Designing a minibinder against ribosomal protein L11 methyltransferase

An aspartate on a helix, with acidic neighbors to one side and small nonpolar side chains to the other, marks this site on ribosomal protein L11 methyltransferase from a termite gut metagenome. All structures and binding effects described here are computed, not measured.

The target sequence, possibly a single domain of the protein, is: MNYLEFTFHTIPSTEIIHDVLSAVLGEVGFDSFMEHECGIKGYIPKEAFNKEAMEEALRDFPLDDVRISYIWQEAEDKDWNEEWEKNRQ

The starting binder, 66 residues long, is: RRPRVRIVEYYVRVPGPLPPGRHNYPVRGPPDDVDPDRILHAIARPVRDDRGRYWLRFVLVVRLPQ

In silico complex, binder last:
């Protein structure tokens, strides 16, 4: 297991806000972003994760009047291609 | 104290489809009034217009002069 999955919610929830959030998170080591209702999911390798750096970037978010919250979990290291092939039997 | 910024959105024509989602593509063809030294953050995602043409939609966070 090498990744953390963050689910970010924004208020307000707009495409521009999600764009800017993705750009900011990319600066602190997130490497993948998926669209999510009212926010985005972001992925970062465990070894790259620095909570203080992320939270500082969120505090310094460049747009006014945007509230950002998040939850996170370890992303399961699962070879879904392998399970997909097994299940297709 | 956080610097003042403006958000710049623009589109660059690309020859074909690209992987979906947002990525840190190198900044290409920004509007002439954007100073490259003031770009704080950038992100892009591929989009397709209603005529089937392919673009990259860039969003830049640009620091305003003090």
């Amino acid at each position: 297991m090498n990744y953390l999955e963050f689910t970010f919610h924004t208020i307000p929830s707009t495409e521009i806000i999600h764009d800017v959030l993705s750009a900011v998170l990319g600066e602190v080591g997130f490497d993948s972003f998926m669209e999510h209702e009212c926010g985005i999911k972001g992925y970062i390798p465990k070894e790259a994760f620095n909570k203080e750096a992320m939270e500082e970037a969120l505090r310094d978010f460049p747009l006014d009047d945007v509230r950002i919250s998040y939850i996170w979990q370890e992303a399961e290291d699962k070879d879904w291609n392998e399970e997909w092939e097994k299940n297709r039997q | 104290r956080r610097p003042r910024v403006r958000i710049v959105e623009y589109y660059v024509r690309v020859p074909g489809p690209l992987p979906p989602g947002r990525h840190n593509y190198p900044v290409r063809g920004p509007p002439d009034d954007v100073d490259p030294d003031r770009i704080l953050h950038a992100i892009a995602r591929p989009v397709r217009d209603d005529r089937g043409r392919y673009w990259l939609r860039f969003v830049l966070v640009v620091r305003l002069p003090q």

The aspartate is the target's Asp19. The binder lays its strands against that helix, with Arg22, Arg45 and Arg57 forming salt bridges to the acidic cluster of the target's Glu15, Asp19 and Glu35. The binder's His41, Ile43 and Val59 rest on the helix, while its Val5, Ile7 and Val61 meet a target loop around Pro62 and Leu63. Each design is built on the best one so far, called the template, and compared with it.

The first design changes arginine 2 to alanine and histidine 41 to valine, and predicted binding worsens sharply. In the template, the binder's Arg2 lies against the target's Asp60 and Phe61, hydrogen bonds to the Phe61 backbone and pairs with Asp64. Its His41 covers the target's Ala23, Val24 and Glu27. Neither replacement can make polar side-chain contacts, but no reliable complex emerges to show which loss matters more.

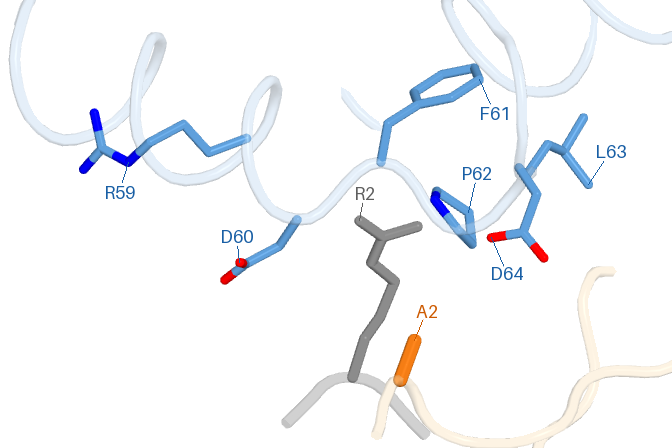
Arginine 2 to alanine, overlaid on the earlier pose near the target's Asp60, Phe61 and Asp64, with the old side chain gray, the new one orange and target residues blue. Throughout, dashed lines are the polar contacts of just the one model drawn; the text goes by what most predictions agree on, which may be fewer bonds.

Introduced into the template, histidine 41 to tyrosine and valine 59 to tryptophan produce a large predicted loss in binding. Both positions face the target helix, with the binder's Val59 against the target's Asp19. Larger rings may crowd this surface, although the model cannot place the binder well enough to confirm it.

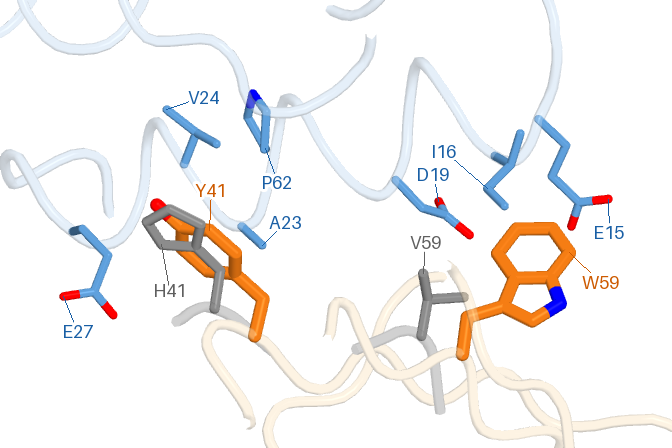
Histidine 41 to tyrosine and valine 59 to tryptophan, with the target's Asp19, Ala23, Val24 and Glu27.

Changing asparagine 24 to glutamine and alanine 42 to serine greatly helps predicted binding. The binder's Asn24, in a loop, only grazes the target's Gly26. The longer Gln24 settles against that glycine and hydrogen bonds to the backbone of the target's Ala23, while the binder's Ser42 stays as peripheral as the alanine it replaces. Glycine leaves the helix surface open, so extra reach plausibly helps, though the edits are not tested separately. This design becomes the template.

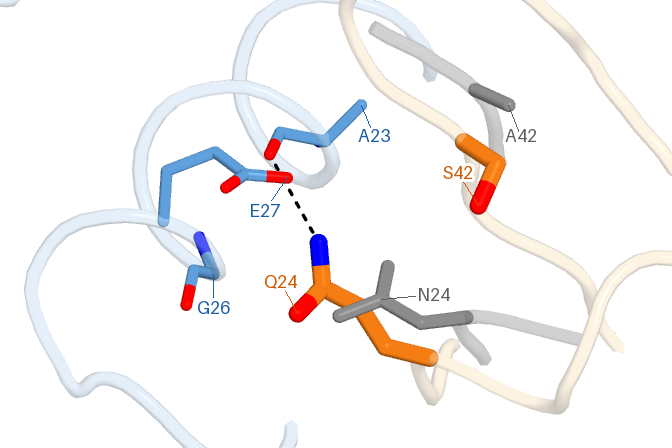
Asparagine 24 to glutamine and alanine 42 to serine, with the target's Ala23, Gly26 and Glu27.

For arginine 1 to tryptophan and arginine 57 to histidine, the predicted direction of binding is steeply downward. The binder's Trp1 only brushes the target's Asp60. Its His57, shorter than arginine and mostly uncharged, gives up the salt bridges to the target's Glu15 and Asp19. The binder's Glu9 also moves against the target's Ile16, close to the like charge of Asp19, and backbone-directed hydrogen bonds from the binder's Arg2 and Gln24 disappear.

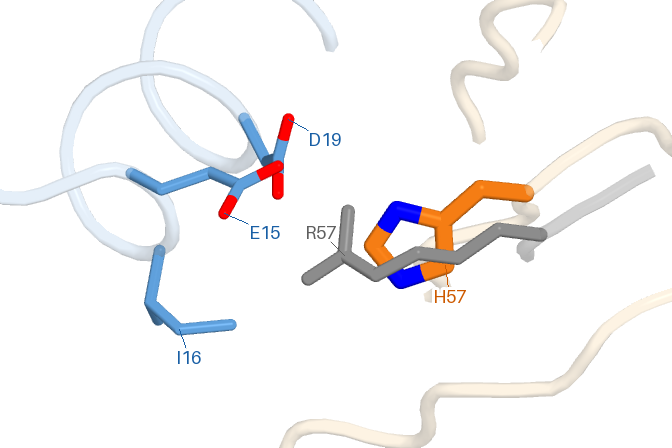
Arginine 57 to histidine, with the target's Glu15, Ile16 and Asp19.

With proline 20 to alanine and arginine 22 to tyrosine, binding is expected to fall far below the template's. There, the binder's Pro20 touches the target's Trp84. Its Arg22 lies along the target's His18, Asp19, Ser22 and Phe33, pairs with Asp19 and Glu35, and shares a backbone hydrogen bond with Phe33. Tyrosine cannot replace that charge and alanine may loosen the loop, but the variant has no dependable pose to inspect.

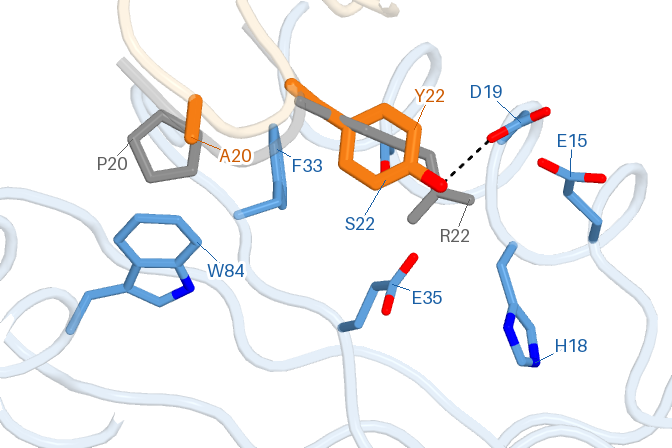
Arginine 22 to tyrosine and proline 20 to alanine, with the target's Asp19, Phe33, Glu35 and Trp84.

Within the binding strands, arginine 45 to lysine and valine 61 to isoleucine strongly disfavor binding in the prediction. Lysine keeps the charge that pairs with the target's Glu15, and isoleucine adds just one carbon against the target's Val20 and Pro62. Yet the binder no longer docks convincingly, which shows that conservative edits can be costly.

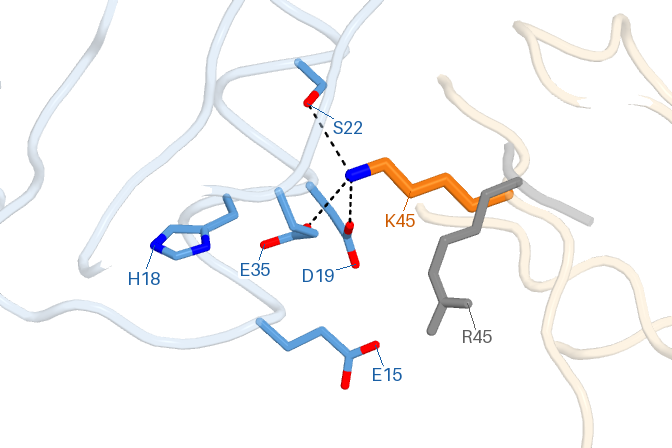
Arginine 45 to lysine, with the target's Glu15, His18 and Asp19.

Next come arginine 22 to histidine and arginine 57 to asparagine, and modelled binding worsens greatly. Both arginines of the binder pair with the target's Asp19 in the template. Shorter, essentially neutral replacements would leave it without those partners, a likely reason that no credible complex forms.

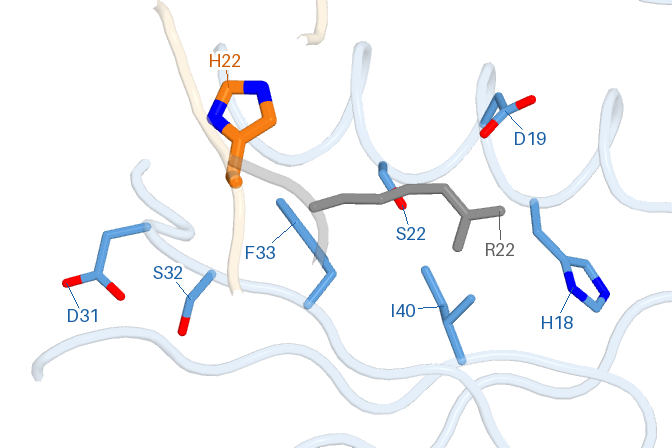
Arginine 22 to histidine, overlaid on the earlier pose near the target's His18, Asp19, Ser22 and Phe33.

Placed in the template, proline 20 to leucine and leucine 40 to methionine bring a large predicted loss. The binder's Pro20 contacts the target's Trp84, and its Leu40 hardly reaches the target's Glu27. These modest contacts do not explain why the pose becomes uncertain. Proline's rigidity may support the loop that carries the binder's Arg22.

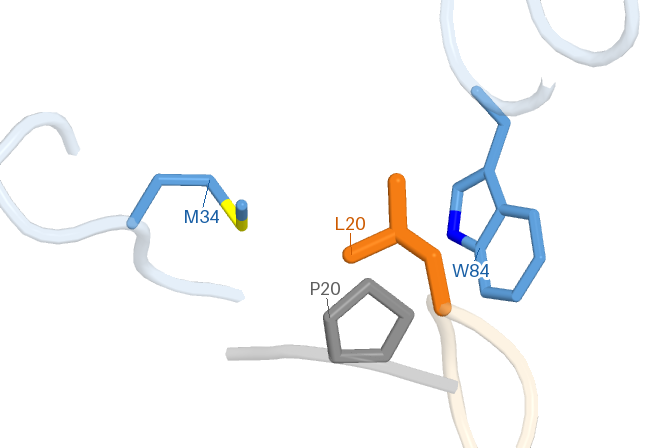
Proline 20 to leucine, overlaid on the earlier pose near the target's Met34 and Trp84.

Changing arginine 2 to isoleucine and arginine 57 to lysine hurts predicted binding badly. The binder's Lys57 keeps the salt bridges to the target's Glu15 and Asp19, but its Ile2 loses all steady contact, including the pairing with the target's Asp64 and the hydrogen bonds to the backbone of Phe61 and Leu63. That lost anchor is a natural suspect. However, the binder's Glu9 again approaches the target's Asp19, so lysine may share the blame.

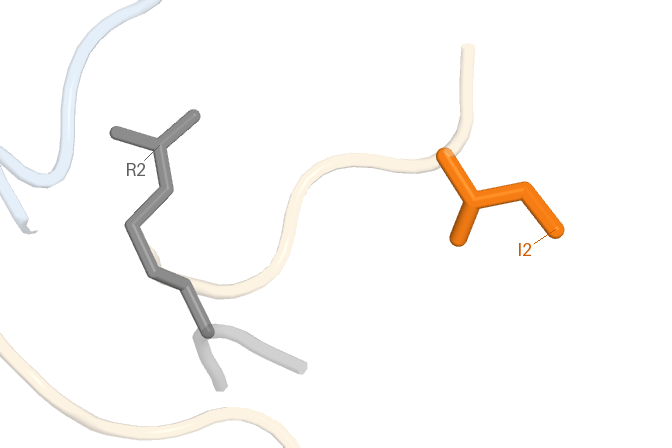
Arginine 2 to isoleucine, with the old binder overlaid on the new pose and no target residue near enough to draw.

For proline 30 to leucine and arginine 45 to lysine, predicted binding moves upward. Position 30 of the binder makes no lasting contact before or after, Lys45 keeps the salt bridge to the target's Glu15, and the binder's Gln24 loses its hydrogen bond. The contacts do not account for the gain. Since lysine is tolerated here, isoleucine 61 becomes the likelier cause of the earlier loss. This design is the new template.

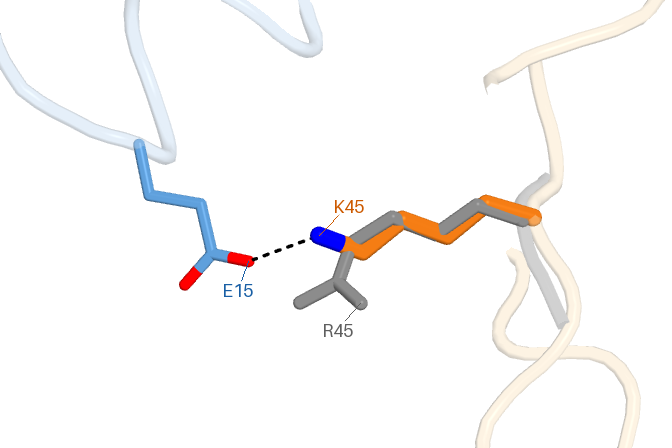
Arginine 45 to lysine, with the target's Glu15.

Once glutamine 24 to proline and lysine 45 to glutamate are made, binding is expected to increase. The binder's Pro24 keeps contact with the target's Gly26 and also reaches Asp31, perhaps while stiffening its own loop. The binder's His41 gains a hydrogen bond to the target's Glu27, its Ile7 shifts from the target's Leu63 to Ile16, and its Val5 leaves the target's Pro62.

Meanwhile, the binder's Glu45 trades a salt bridge for a place near the like charges of the target's Glu15 and Asp19. That salt bridge is therefore dispensable in the model, though glutamate itself may not be helping. Both edits pass into the template.

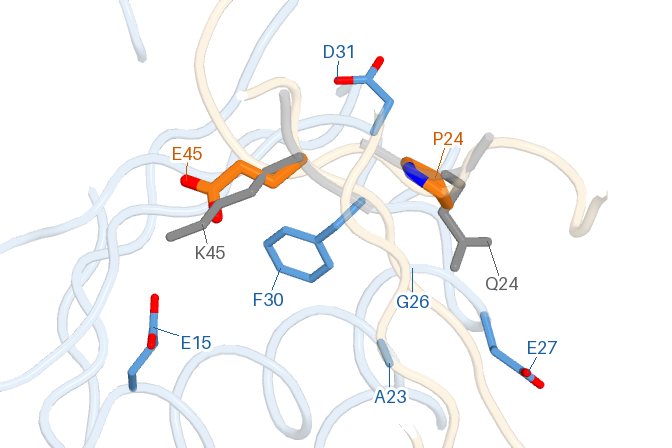
Glutamine 24 to proline and lysine 45 to glutamate, with the target's Glu15, Gly26, Glu27 and Asp31.

At the center of the interface, isoleucine 43 to threonine and valine 59 to leucine are strongly unfavorable for predicted binding. The binder's Ile43 fits among the target's Asp19, Ser22, Ala23 and Phe33. Threonine offers less nonpolar surface there, and leucine at 59 may crowd Asp19. With no trustworthy pose, both explanations remain tentative.

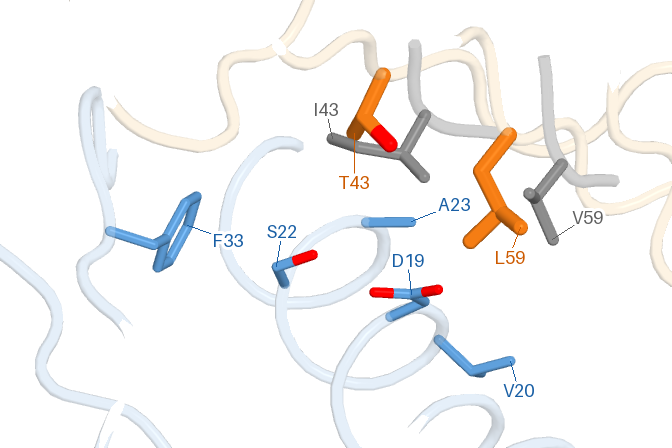
Isoleucine 43 to threonine and valine 59 to leucine, with the target's Asp19, Ser22, Ala23 and Phe33.

Another design carries isoleucine 7 to valine and arginine 22 to leucine, and predicted binding worsens. The binder's Val7 touches the target's Val20 instead of Ile16. Its Leu22 retains contact with the target's Ser22 and Phe33, including the backbone hydrogen bond, but loses His18 and the salt bridges to Asp19 and Glu35. The binder's His41 also loses its hydrogen bond. Leucine seems to reproduce part of arginine's packing while missing the benefit of its charged tip.

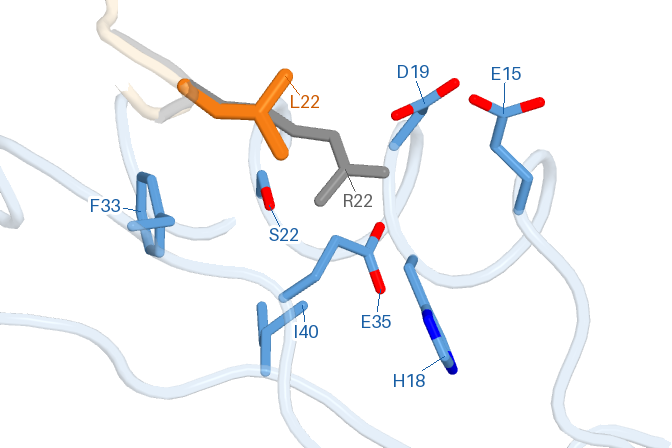
Arginine 22 to leucine, with the target's Asp19, Ser22, Phe33 and Glu35.

Added to the template, arginine 22 to valine and histidine 41 to tyrosine cause a large predicted loss. Valine cannot pair with the target's Asp19 or Glu35, and tyrosine may be too long to reproduce histidine's hydrogen bond to the target's Glu27. As with the earlier tyrosine at 41, the binder's placement is unresolved, and an accompanying edit obscures the cause.

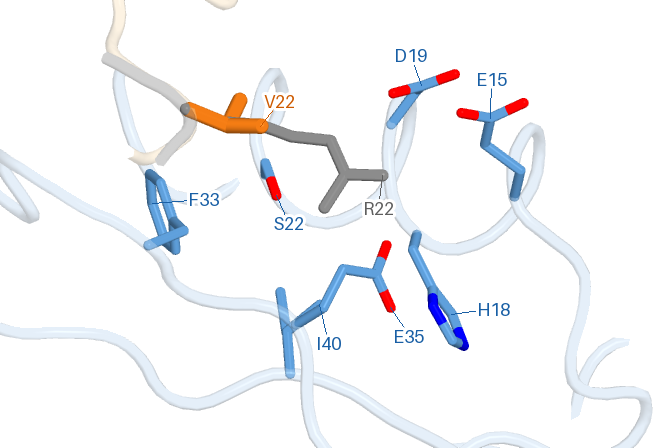
Arginine 22 to valine, overlaid on the earlier pose near the target's Asp19, Ser22, Phe33 and Glu35.

Changing proline 20 to valine and isoleucine 43 to methionine greatly hurts predicted binding. The binder's Val20 makes fuller contact with the target's Met34, and its Val5 returns to the target's Pro62. However, its Met43 keeps the target's Asp19 and Ala23 while losing Ser22 and Phe33, and the hydrogen bond from the binder's His41 disappears. An unbranched chain may fill this spot less well, though losing the proline could also contribute.

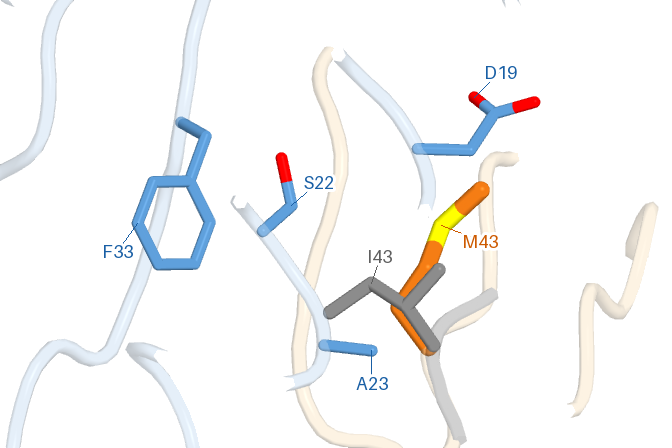
Isoleucine 43 to methionine, with the target's Asp19, Ser22, Ala23 and Phe33.

With isoleucine 7 to methionine and arginine 57 to methionine, binding is expected to decrease sharply. The binder's Ile7 rests on the target's Ile16 in the template, and its Arg57 pairs with the target's Glu15 and Asp19. Methionine has length but no charge, so the missing salt bridges may explain why no settled pose is found.

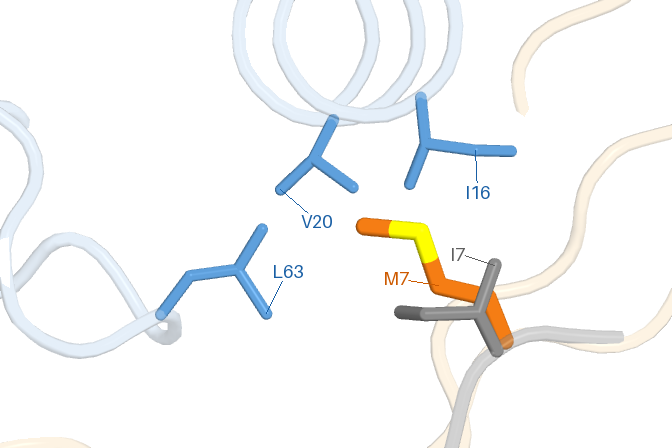
Isoleucine 7 to methionine, overlaid on the earlier pose near the target's Ile16, Val20 and Leu63.

The best design overall is the one that introduces Pro24 and Glu45 and inherits Leu30 and Ser42. It has a confidently modelled interface and is predicted to bind far better than the starting binder.

Its sequence is: RRPRVRIVEYYVRVPGPLPPGRHPYPVRGLPDDVDPDRILHSIAEPVRDDRGRYWLRFVLVVRLPQ

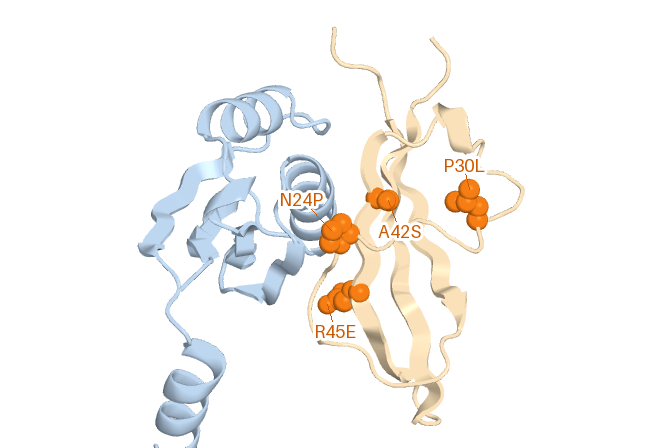
The whole final complex, with the target pale blue, the binder pale orange and side chains that differ from the start as orange spheres.

The predictions favor long, positively charged side chains at three binder positions: Arg22 for the target's Asp19 and Glu35, Arg57 for its Glu15 and Asp19, and Arg2 for its Asp64 and the nearby backbone. Position 45 does not need a positive charge.

They also favor branched nonpolar residues of the right size: the binder's Ile43 against the target's Ala23 and Phe33, Val59 against Asp19, Val61 against Val20 and Pro62, and Ile7 against Ile16. The binder's His41 suits the target's Glu27, and position 24 offers room for adjustment, with glutamine or proline covering the target's Gly26.

Because every edit is tested with a partner, these preferences are inferences. On that evidence, the predictions argue against removing the charge at binder positions 2, 22 or 57, enlarging 41, 59 or 61, reshaping Ile43, or replacing Pro20.